# Swapping residues in a nanobody against a Daphnia globin domain-containing protein

The target is a globin domain-containing protein from Daphnia.

Target sequence: MSHTSPNGSQLLEDLQREQPETIASSDDNPIDPVTGLSQRERDYIQQSWHHVRQDLKAAGLGFFQAFFKAHPDYQLKFKKFADVPADQLADNKSFLVHAMSVMNAVTMVVDSLDDIPKLVNELKNLGKNHGRHNIKTENFRNLTVVLVAFLESALGSQLFPEDVKQSWIKALDVVVGVVATGLPQPSPDDDAGSAM

Starting nanobody, numbered sequentially along the chain: EVQLVESGGGLVQPGGSLTLSCAASGFTIRPYLMAWYRQAPGKKRELVAGITSSGSTTYMDSVKGRFTISRDNAKNSVYLQMNSLRAEDTAVYYCATNRLGGFPSYNPDLYDLWGQGTLVTVSS

Predicted complex (target, then binder):
Amino acid sequence: MSHTSPNGSQLLEDLQREQPETIASSDDNPIDPVTGLSQRERDYIQQSWHHVRQDLKAAGLGFFQAFFKAHPDYQLKFKKFADVPADQLADNKSFLVHAMSVMNAVTMVVDSLDDIPKLVNELKNLGKNHGRHNIKTENFRNLTVVLVAFLESALGSQLFPEDVKQSWIKALDVVVGVVATGLPQPSPDDDAGSAM
Amino acid sequence: EVQLVESGGGLVQPGGSLTLSCAASGFTIRPYLMAWYRQAPGKKRELVAGITSSGSTTYMDSVKGRFTISRDNAKNSVYLQMNSLRAEDTAVYYCATNRLGGFPSYNPDLYDLWGQGTLVTVSS
């Protein structure tokens, strides 16, 4: 029932990672014009996340334990578990639901790297939904910093070498920028691409 | 009292096969990610394969399709079936885990328990 046996989804992901589709022999690393991510960078993100998604619940627990250790005040933004001691979070149902929601959102980002219009729409909605909870761009930026540090620690240098790490940083910078377009702003005219 | 003991290493010709075993004692492996690492002379230790408590597996690229990791929680053991062996597979192979961490990890710096290793030599 726990389904630890290999399945079609796992085999397909492995084949896609081992034999990526190549573009003509003279150009085998196209760059997405909206995000600036190359195919190799997108593949690195997808391949590294593959290892984490094998146990998303455990990853979510580890990530949020690291996040609240780095930013203890952020736990207060979650009324249902604001007062839960760190050593009891793993047994708190509201925390587990939220941790999985965040891990599924990261998974959506990773799975949508080849469908940028969908990715952008989902991220704008994410920003709008968090604006109602007094969440600011800095909070998302801090989250992405902790996420990269968590991935580096969890995967180690063999599965998360510098090129993979930089690919994540680059992608998450784009993610934060798009999420921010859905958040309340203190000034009326901040456009990242057109600020003068 | 708490230990991992590898066995099954030896000398084998290129193209041959070996099965490595890792027997745990003093604790049960069931809740832990278990991993095989190897270290060739003059090289850094590297992950070969890992298997989570739920049975999901990870392999380094150079061994995919040739090596198979498995676990038998009832026998408290982990196995590495190595087929189509190459000279580059020559190394000391270590079984390892992190019993003290809060989540499974493929980062060997977090591992608290290592076996003593078993030598695999692939030579013609």
């Amino acid at each position: 029932m726990s389904h630890t046996s290999p399945n079609g989804s796992q085999l397909l992901e492995d084949l896609q990672r081992e034999q990526p589709e190549t573009i003509a022999s003279s150009d085998d690393n196209p760059i997405d014009p909206v995000t600036g991510l190359s195919q190799r960078e997108r593949d690195y993100i997808q391949q590294s996340w593959h290892h984490v998604r094998q146990d998303l619940k455990a990853a979510g627990l580890g990530f949020f334990q690291a996040f609240f250790k780095a930013h203890p005040d952020y736990q207060l933004k979650f009324k249902k578990f604001a007062d839960v001691p760190a050593d009891q979070l793993a047994d708190n149902k509201s925390f587990l639901v939220h941790a999985m929601s965040v891990m599924n959102a990261v998974t959506m980002v990773v799975d949508s790297l080849d469908d940028i219009p969908k990715l952008v729409n989902e991220l704008k909605n994410l920003g709008k939904n968090h604006g109602r909870h007094n969440i600011k761009t800095e909070n998302f930026r801090n989250l992405t910093v902790v996420l990269v540090a968590f991935l580096e620690s969890a995967l180690g240098s063999q599965l998360f070498p510098e090129d993979v790490k930089q690919s994540w940083i680059k992608a998450l910078d784009v993610v934060v920028g798009v999420v921010a377009t859905g958040l309340p702003q203190p000034s009326p005219d901040d456009d990242a691409g057109s600020a003068m | 009292e708490v230990q991992l003991v590898e066995s099954g290493g030896g000398l084998v010709q290129p193209g041959g096969s070996l099965t490595l075993s890792c027997a745990a004692s003093g604790f049960t492996i069931r809740p832990y990610l278990m991993a095989w690492y190897r270290q060739a002379p003059g090289k850094k230790r590297e992950l070969v394969a890992g298997i989570t408590s739920s049975g999901s597996t990870t392999y380094m690229d150079s061994v995919k399709g040739r090596f198979t990791i498995s676990r038998d929680n009832a026998k408290n053991s982990v196995y590495l079936q190595m087929n189509s062996l190459r000279a580059e597979d020559t190394a000391v192979y270590y079984c390892a885990t992190n019993r003290l961490g809060g989540f499974p990890s493929y980062n060997p710096d977090l591992y608290d328990l290592w076996g003593q290793g078993t030598l695999v030599t692939v030579s013609s």

All structures and binding effects here come from computed models of the complex, not from measurements.

## S56N + P104A + N107D

This variant ranks far worse than its parent, the starting nanobody. In the parent, CDR2 Ser56 rests against target Gln54, and CDR3 Pro104 against target Ala58. Asn107, also in CDR3, hydrogen-bonds to the backbone of target Ser153. Aspartate lacks asparagine's hydrogen-bond donor, which could matter, but the variant has no reliable placement and the three swaps can't be separated.

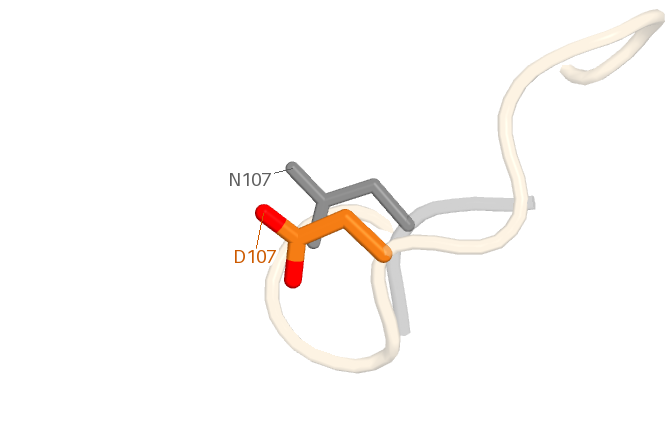
N107D, with the old side chain gray and the new one orange; target residues, blue in these close-ups, are too distant to appear here. Each close-up shows one of several predicted models, with close polar atoms joined by dashes; the text goes by what most predictions agree on, which may be fewer bonds.

## S56R + S105Y

S56R + S105Y is predicted to impair binding severely. The parent's small CDR3 Ser105 sits against target Ala154 and hydrogen-bonds to its backbone. A tyrosine may not fit so close to that helix, though putting a long, charged arginine beside target Gln54 could also contribute. The new pose is too uncertain to tell.

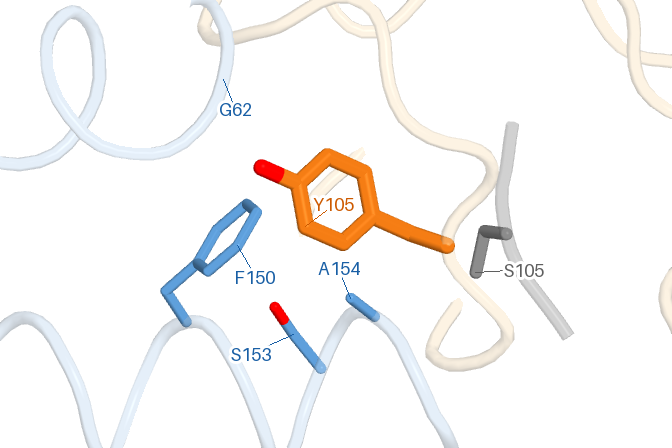
S105Y with target Gly62, Phe150, Ser153 and Ala154.

## S54E + Y106T

The pair ranks far below the parent. CDR2 Ser54 only grazes target Gln54, whereas CDR3 Tyr106 lies against target Leu155 and Leu159 and shares a backbone hydrogen bond with target Ala154. No dependable pose emerges, but threonine is probably too short to cover those leucines.

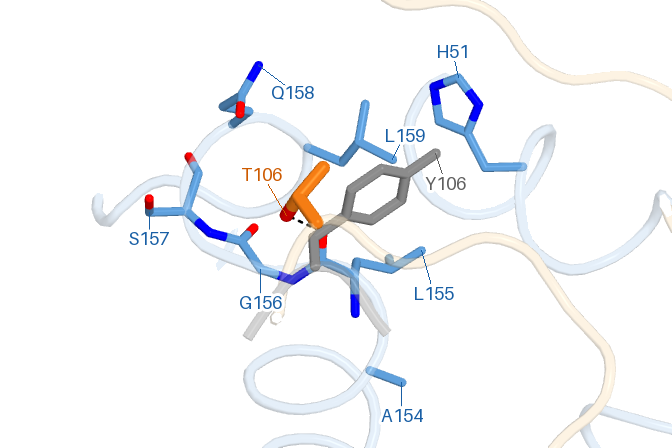
Y106T with target His51 and the stretch from Ala154 to Leu159.

## I29L + T58I

These swaps are predicted to diminish binding. CDR1 Ile29 has no consistent target contact, while CDR2 Thr58 touches and hydrogen-bonds to target His51. Isoleucine keeps threonine's branching but drops its hydroxyl. That is a possible cause, although the pose is uncertain and an indirect effect of I29L can't be excluded.

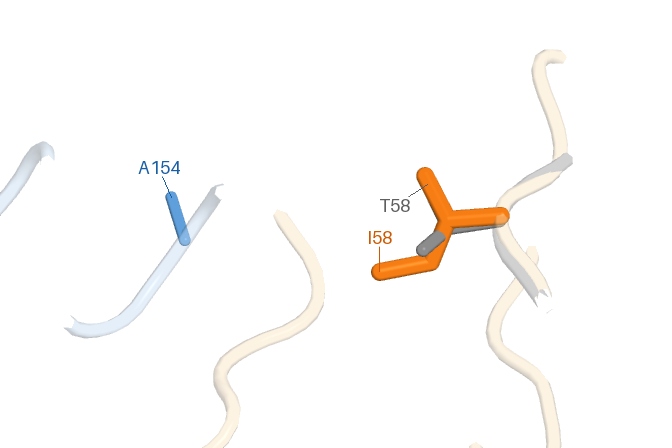
T58I with target Ala154, the old binder overlaid on the new pose.

## Y106Q

On its own, Y106Q ranks far worse. Glutamine could in principle keep the backbone bond to target Ala154, yet the nanobody no longer docks convincingly. This suggests that the side chain matters: a flexible, polar amide is a poor substitute for a broad ring against target Leu155 and Leu159.

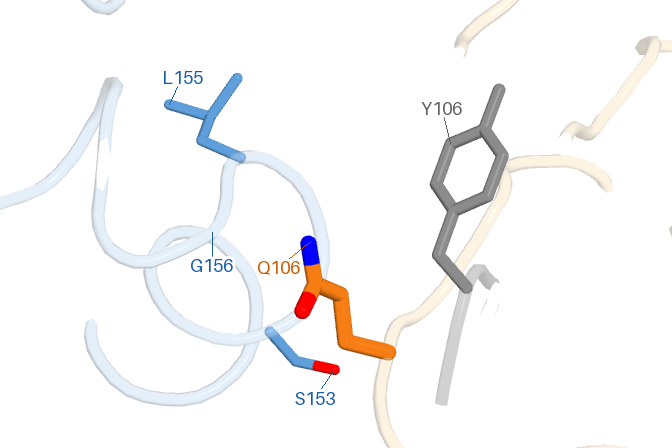
Y106Q with target Ser153, Leu155 and Gly156, the old binder overlaid on the new pose.

## S56Y + G102P

Together these are predicted to boost binding greatly, and the variant becomes the parent. Where binder Ser56 reached only target Gln54, Tyr56 also lies against target His50 and hydrogen-bonds to His51. A ring with a hydroxyl suits these flat, polar side chains.

In CDR3, Gly102 had no stable contact, and Pro102 brushes target Ala58, Gly62 and Gln65, while neighbouring binder Pro104 eases off Ala58. Proline may help by stiffening the loop, but neither swap can be credited separately.

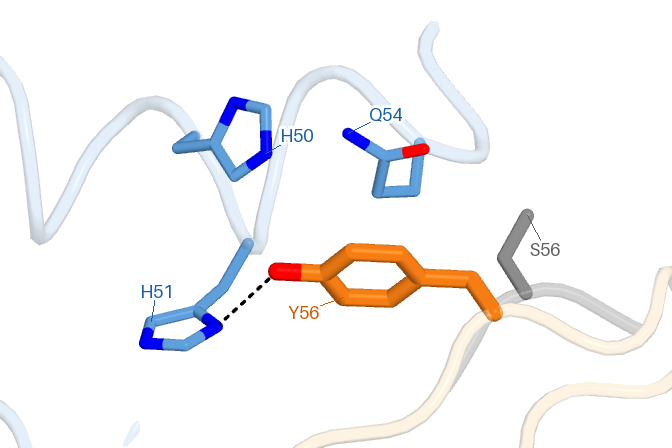
S56Y with target His50, His51 and Gln54.

## T52R

T52R ranks about level with the parent and is not kept. CDR2 Thr52 has no lasting contact, while arginine reaches the backbone of target His51 and forms a salt bridge with target Asp55. Binder Thr58 also gains contact with target Leu159, and framework Met60 with target Gln158 and Leu159. The added contacts don't explain the flat result, though exposed polar bonds often gain little over bonds to water.

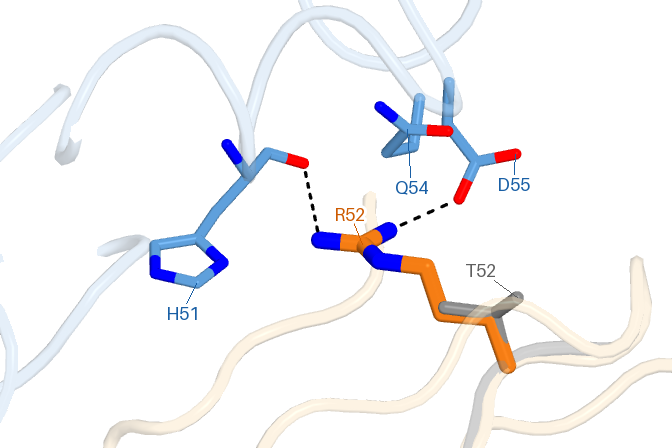
T52R with target His51, Gln54 and Asp55, the old binder overlaid on the new pose.

## Y56F + Y106N + L110F

Predicted binding is sharply impaired. Phenylalanine removes the binder's hydroxyl near target His51, and asparagine takes away the ring covering target Leu155 and Leu159. CDR3 Leu110 only skimmed target Ser153. There is no trustworthy pose, but the resemblance to Y106Q makes Y106N a likely contributor.

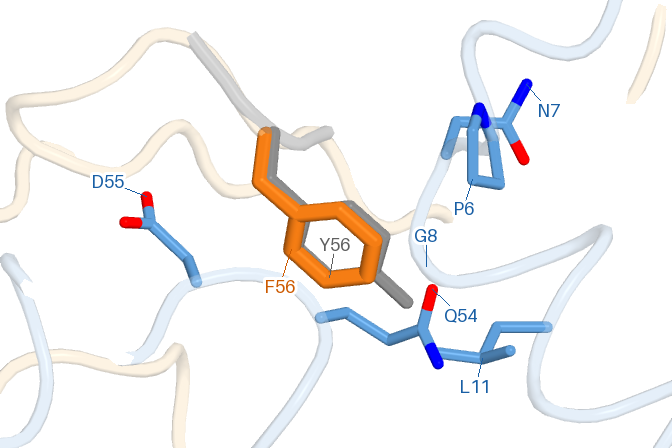
Y56F with target Pro6, Asn7, Leu11, Gln54 and Asp55, the old binder overlaid on the new pose.

## Y56T + T57A + P102G

This combination ranks far worse. Binder Thr56 still meets target Gln54 but loses both histidines, and Gly102 retains only a faint touch on target Ala58. CDR2 position 57 makes no regular contact before or after. The variant largely undoes S56Y + G102P, which probably accounts for the drop.

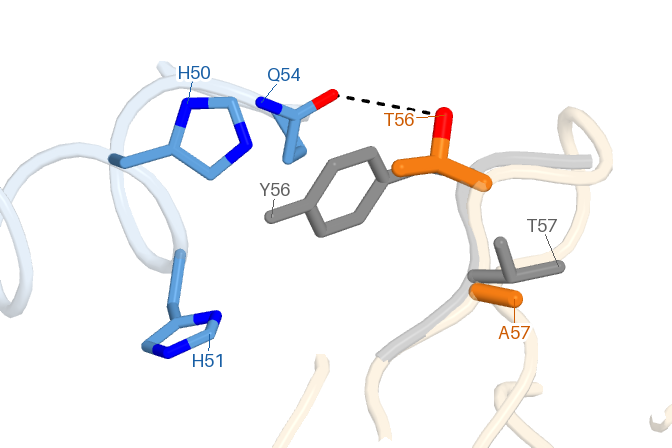
Y56T + T57A with target His50, His51 and Gln54.

## Y106A

Y106A is predicted to diminish binding greatly. Alanine leaves just a methyl group where the binder's ring met target Leu155 and Leu159, and the complex loses its well-defined arrangement. Since polar glutamine and small, nonpolar alanine both fare badly, this patch appears to need a large packing surface.

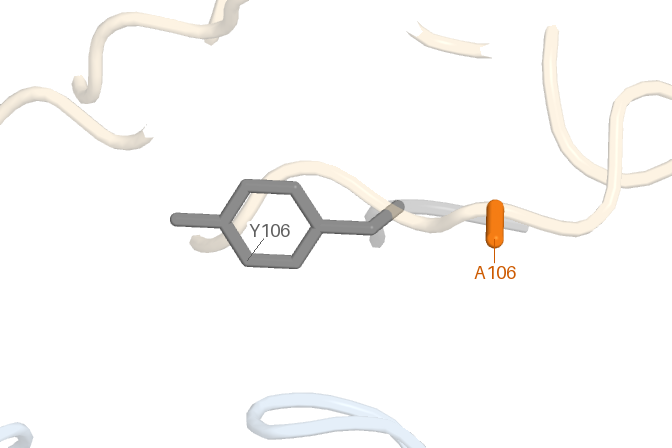
Y106A, the old binder overlaid on the new pose, with no target residue near enough to draw.

## S105Y + Y106E

The result is a far worse ranking. One swap puts bulk where serine bonded to the backbone of target Ala154, and the other offers a negative charge to the target's leucine patch. Both look unfavorable, but without a credible pose their shares remain unknown.

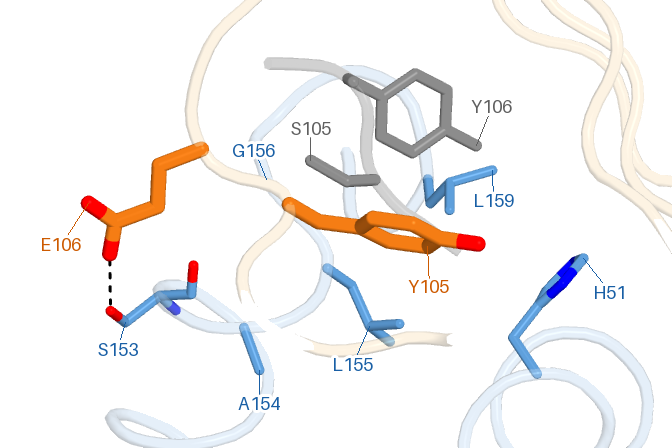
S105Y + Y106E with target His51, Ser153, Ala154, Leu155 and Leu159, the old binder overlaid on the new pose.

## T52R + T58L + F103Y

This variant is predicted to improve binding, and all three swaps carry forward. Binder Arg52 contacts target Gln54 and hydrogen-bonds to the backbone of His51. Binder Leu58 gives up threonine's hydrogen bond but spans target His51 and Leu159, so that bond seems dispensable here.

CDR3 Tyr103 stays against target Ala58, Phe150 and Ala154, trades Val52 and Ala59 for Gly62, and adds a hydrogen bond to Ser153. Elsewhere, binder Met60 meets target Gln158 and Leu159, and binder Ser105 gains a bond to the Ser153 backbone. T52R alone was neutral, so the gain presumably needs at least one of the other swaps.

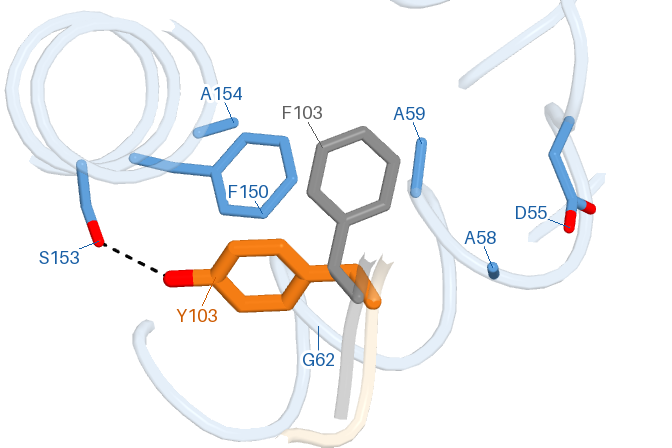
F103Y with target Ala58, Gly62, Phe150, Ser153 and Ala154.

## N107W + L110Y

Against the new parent, this pair ranks far worse. Binder Asn107 bonded to the backbone of target Ser153 and nestled against Gly156, while binder Leu110 made only glancing contact. Tryptophan may be too bulky for that close approach, although the unresolved pose leaves either swap suspect.

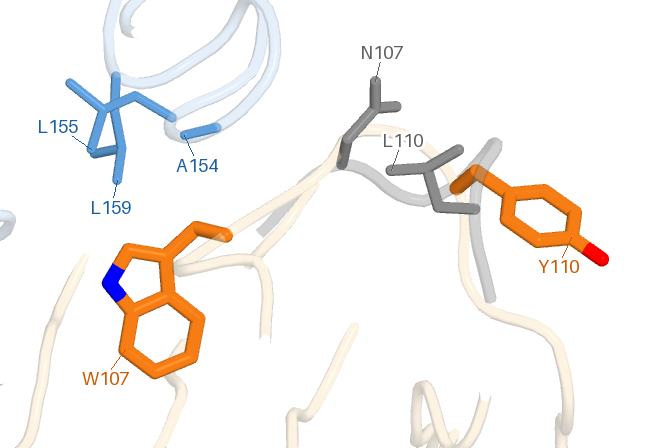
N107W + L110Y with target Ala154, Leu155 and Leu159, the old binder overlaid on the new pose.

## Y56L + Y103I + N107T

These swaps are expected to impair binding heavily. They remove the binder's ring beside target His50 and His51, remove another between target Ala58 and Phe150, and shorten the side chain that reached the Ser153 backbone. Hydrophobicity alone may not replace flat rings and their hydrogen bonds, but the model settles on no clear arrangement to confirm this.

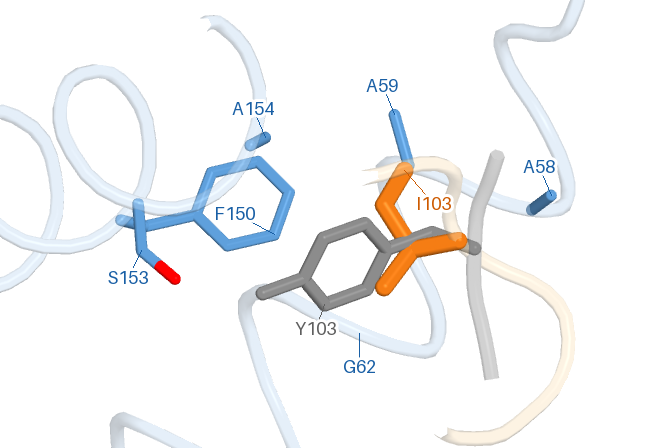
Y103I with target Ala58, Ala59, Gly62, Phe150, Ser153 and Ala154.

## P104K

P104K ranks better and joins the parent. Binder Pro104 only brushed target Asp55, Ala58 and Ala154, and lysine has no persistent target contact, so the benefit looks indirect.

Binder Arg52 exchanges its contacts with target His51 and Gln54 for a salt bridge to Asp55. Binder Pro102 now presses against target Leu61, and Tyr103 shifts from target Gly62 to Ala59. Releasing proline's backbone constraint may let CDR3 settle differently, though the added charge could also play a part.

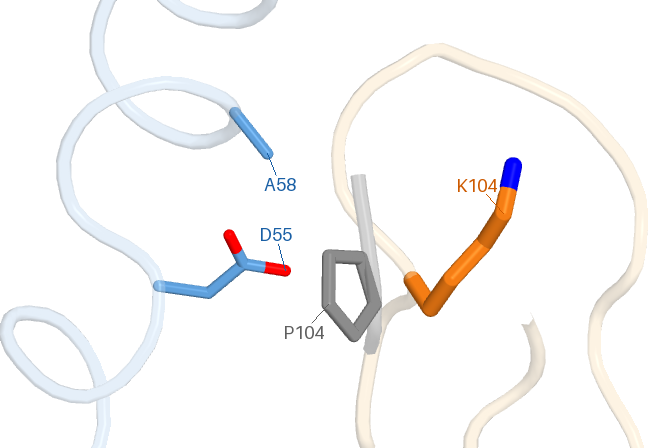
P104K with target Asp55 and Ala58.

## Y56F + P102G

Here predicted binding diminishes steeply. Binder Phe56 keeps target Gln54 but loses His50 and His51, including the hydrogen bond. Binder Gly102 loses proline's contacts with target Leu61 and Gln65. The hydroxyl may hold the ring by the histidines, or a looser CDR3 may disturb the fit; this pair can't distinguish the two.

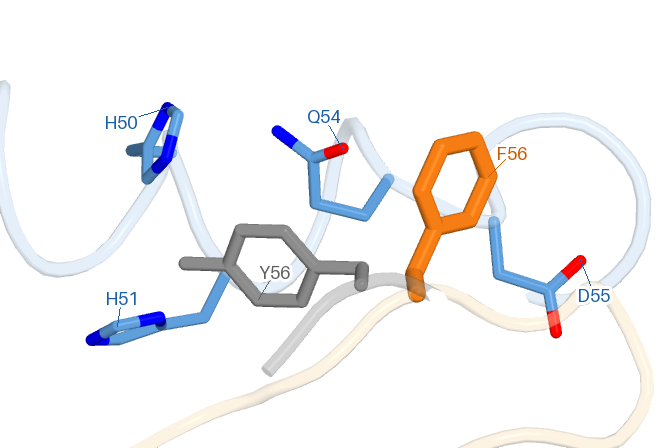
Y56F with target His50, His51, Gln54 and Asp55.

## Y103F + S105P

This variant ranks far below the parent. Binder Tyr103 lay among target Asp55, Ala58, Ala59, Phe150 and Ala154, while Ser105 bonded to the backbones of target Ser153 and Ala154. The new pose is unreliable, but earlier parents accommodated Phe103, making S105P the likelier cause. Proline has neither a hydroxyl nor a backbone NH to donate.

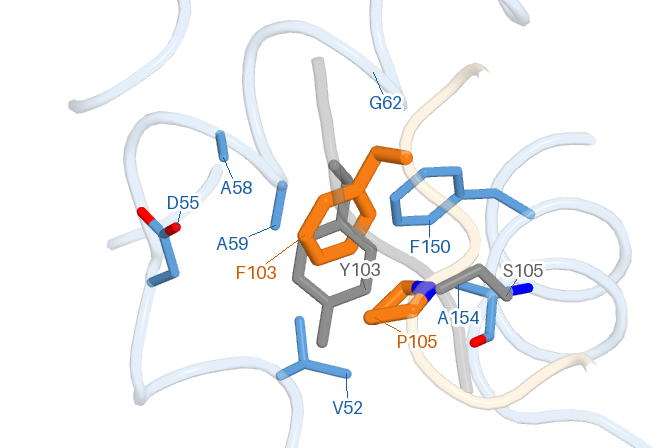
Y103F + S105P with target Asp55, Ala58, Ala59, Phe150 and Ala154.

## The resulting design

The best design carries T52R + S56Y + T58L + G102P + F103Y + P104K. It ranks far better than the start, and its interface is predicted with confidence.

Final sequence: EVQLVESGGGLVQPGGSLTLSCAASGFTIRPYLMAWYRQAPGKKRELVAGIRSSGYTLYMDSVKGRFTISRDNAKNSVYLQMNSLRAEDTAVYYCATNRLGPYKSYNPDLYDLWGQGTLVTVSS

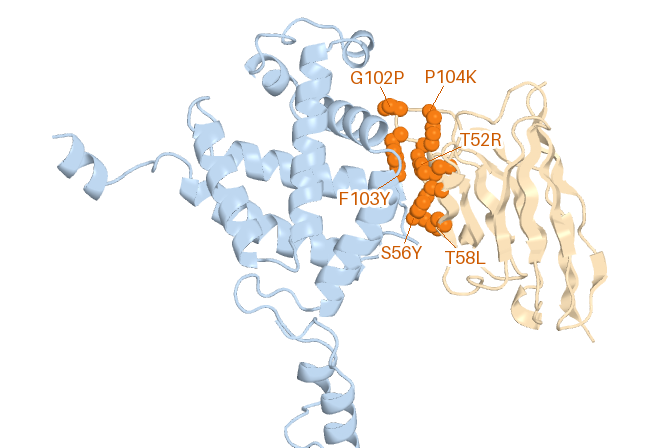
The whole final complex, with the target pale blue, the binder pale orange and the changed side chains as orange spheres.

## What this target wants from a binder

The predictions favor aromatic side chains at three binder positions. The clearest case is Tyr106 against target Leu155 and Leu159. Position 103 takes tyrosine or phenylalanine between the helices bearing target Ala58 and Phe150. Tyr56 meets target His50, His51 and Gln54, and is favored together with binder Pro102 beside target Leu61 and Gln65.

Near the backbone of target Ser153 and Ala154, the models favor small hydrogen-bonding residues, Ser105 and Asn107, although these were only changed alongside other swaps. Binder Leu47, Leu58 and Met60 supply nonpolar contact around target Leu159, and Leu47 adds a backbone hydrogen bond to target Gln158. Binder Arg52 pairs with target Asp55 but brings no predicted gain alone, and lysine is preferred over proline at binder position 104.

The predictions argue against small or polar nonaromatic replacements for binder Tyr106. More tentatively, they disfavor bulk at 105 or 107, proline at 105, and giving up Tyr56 and Pro102 together.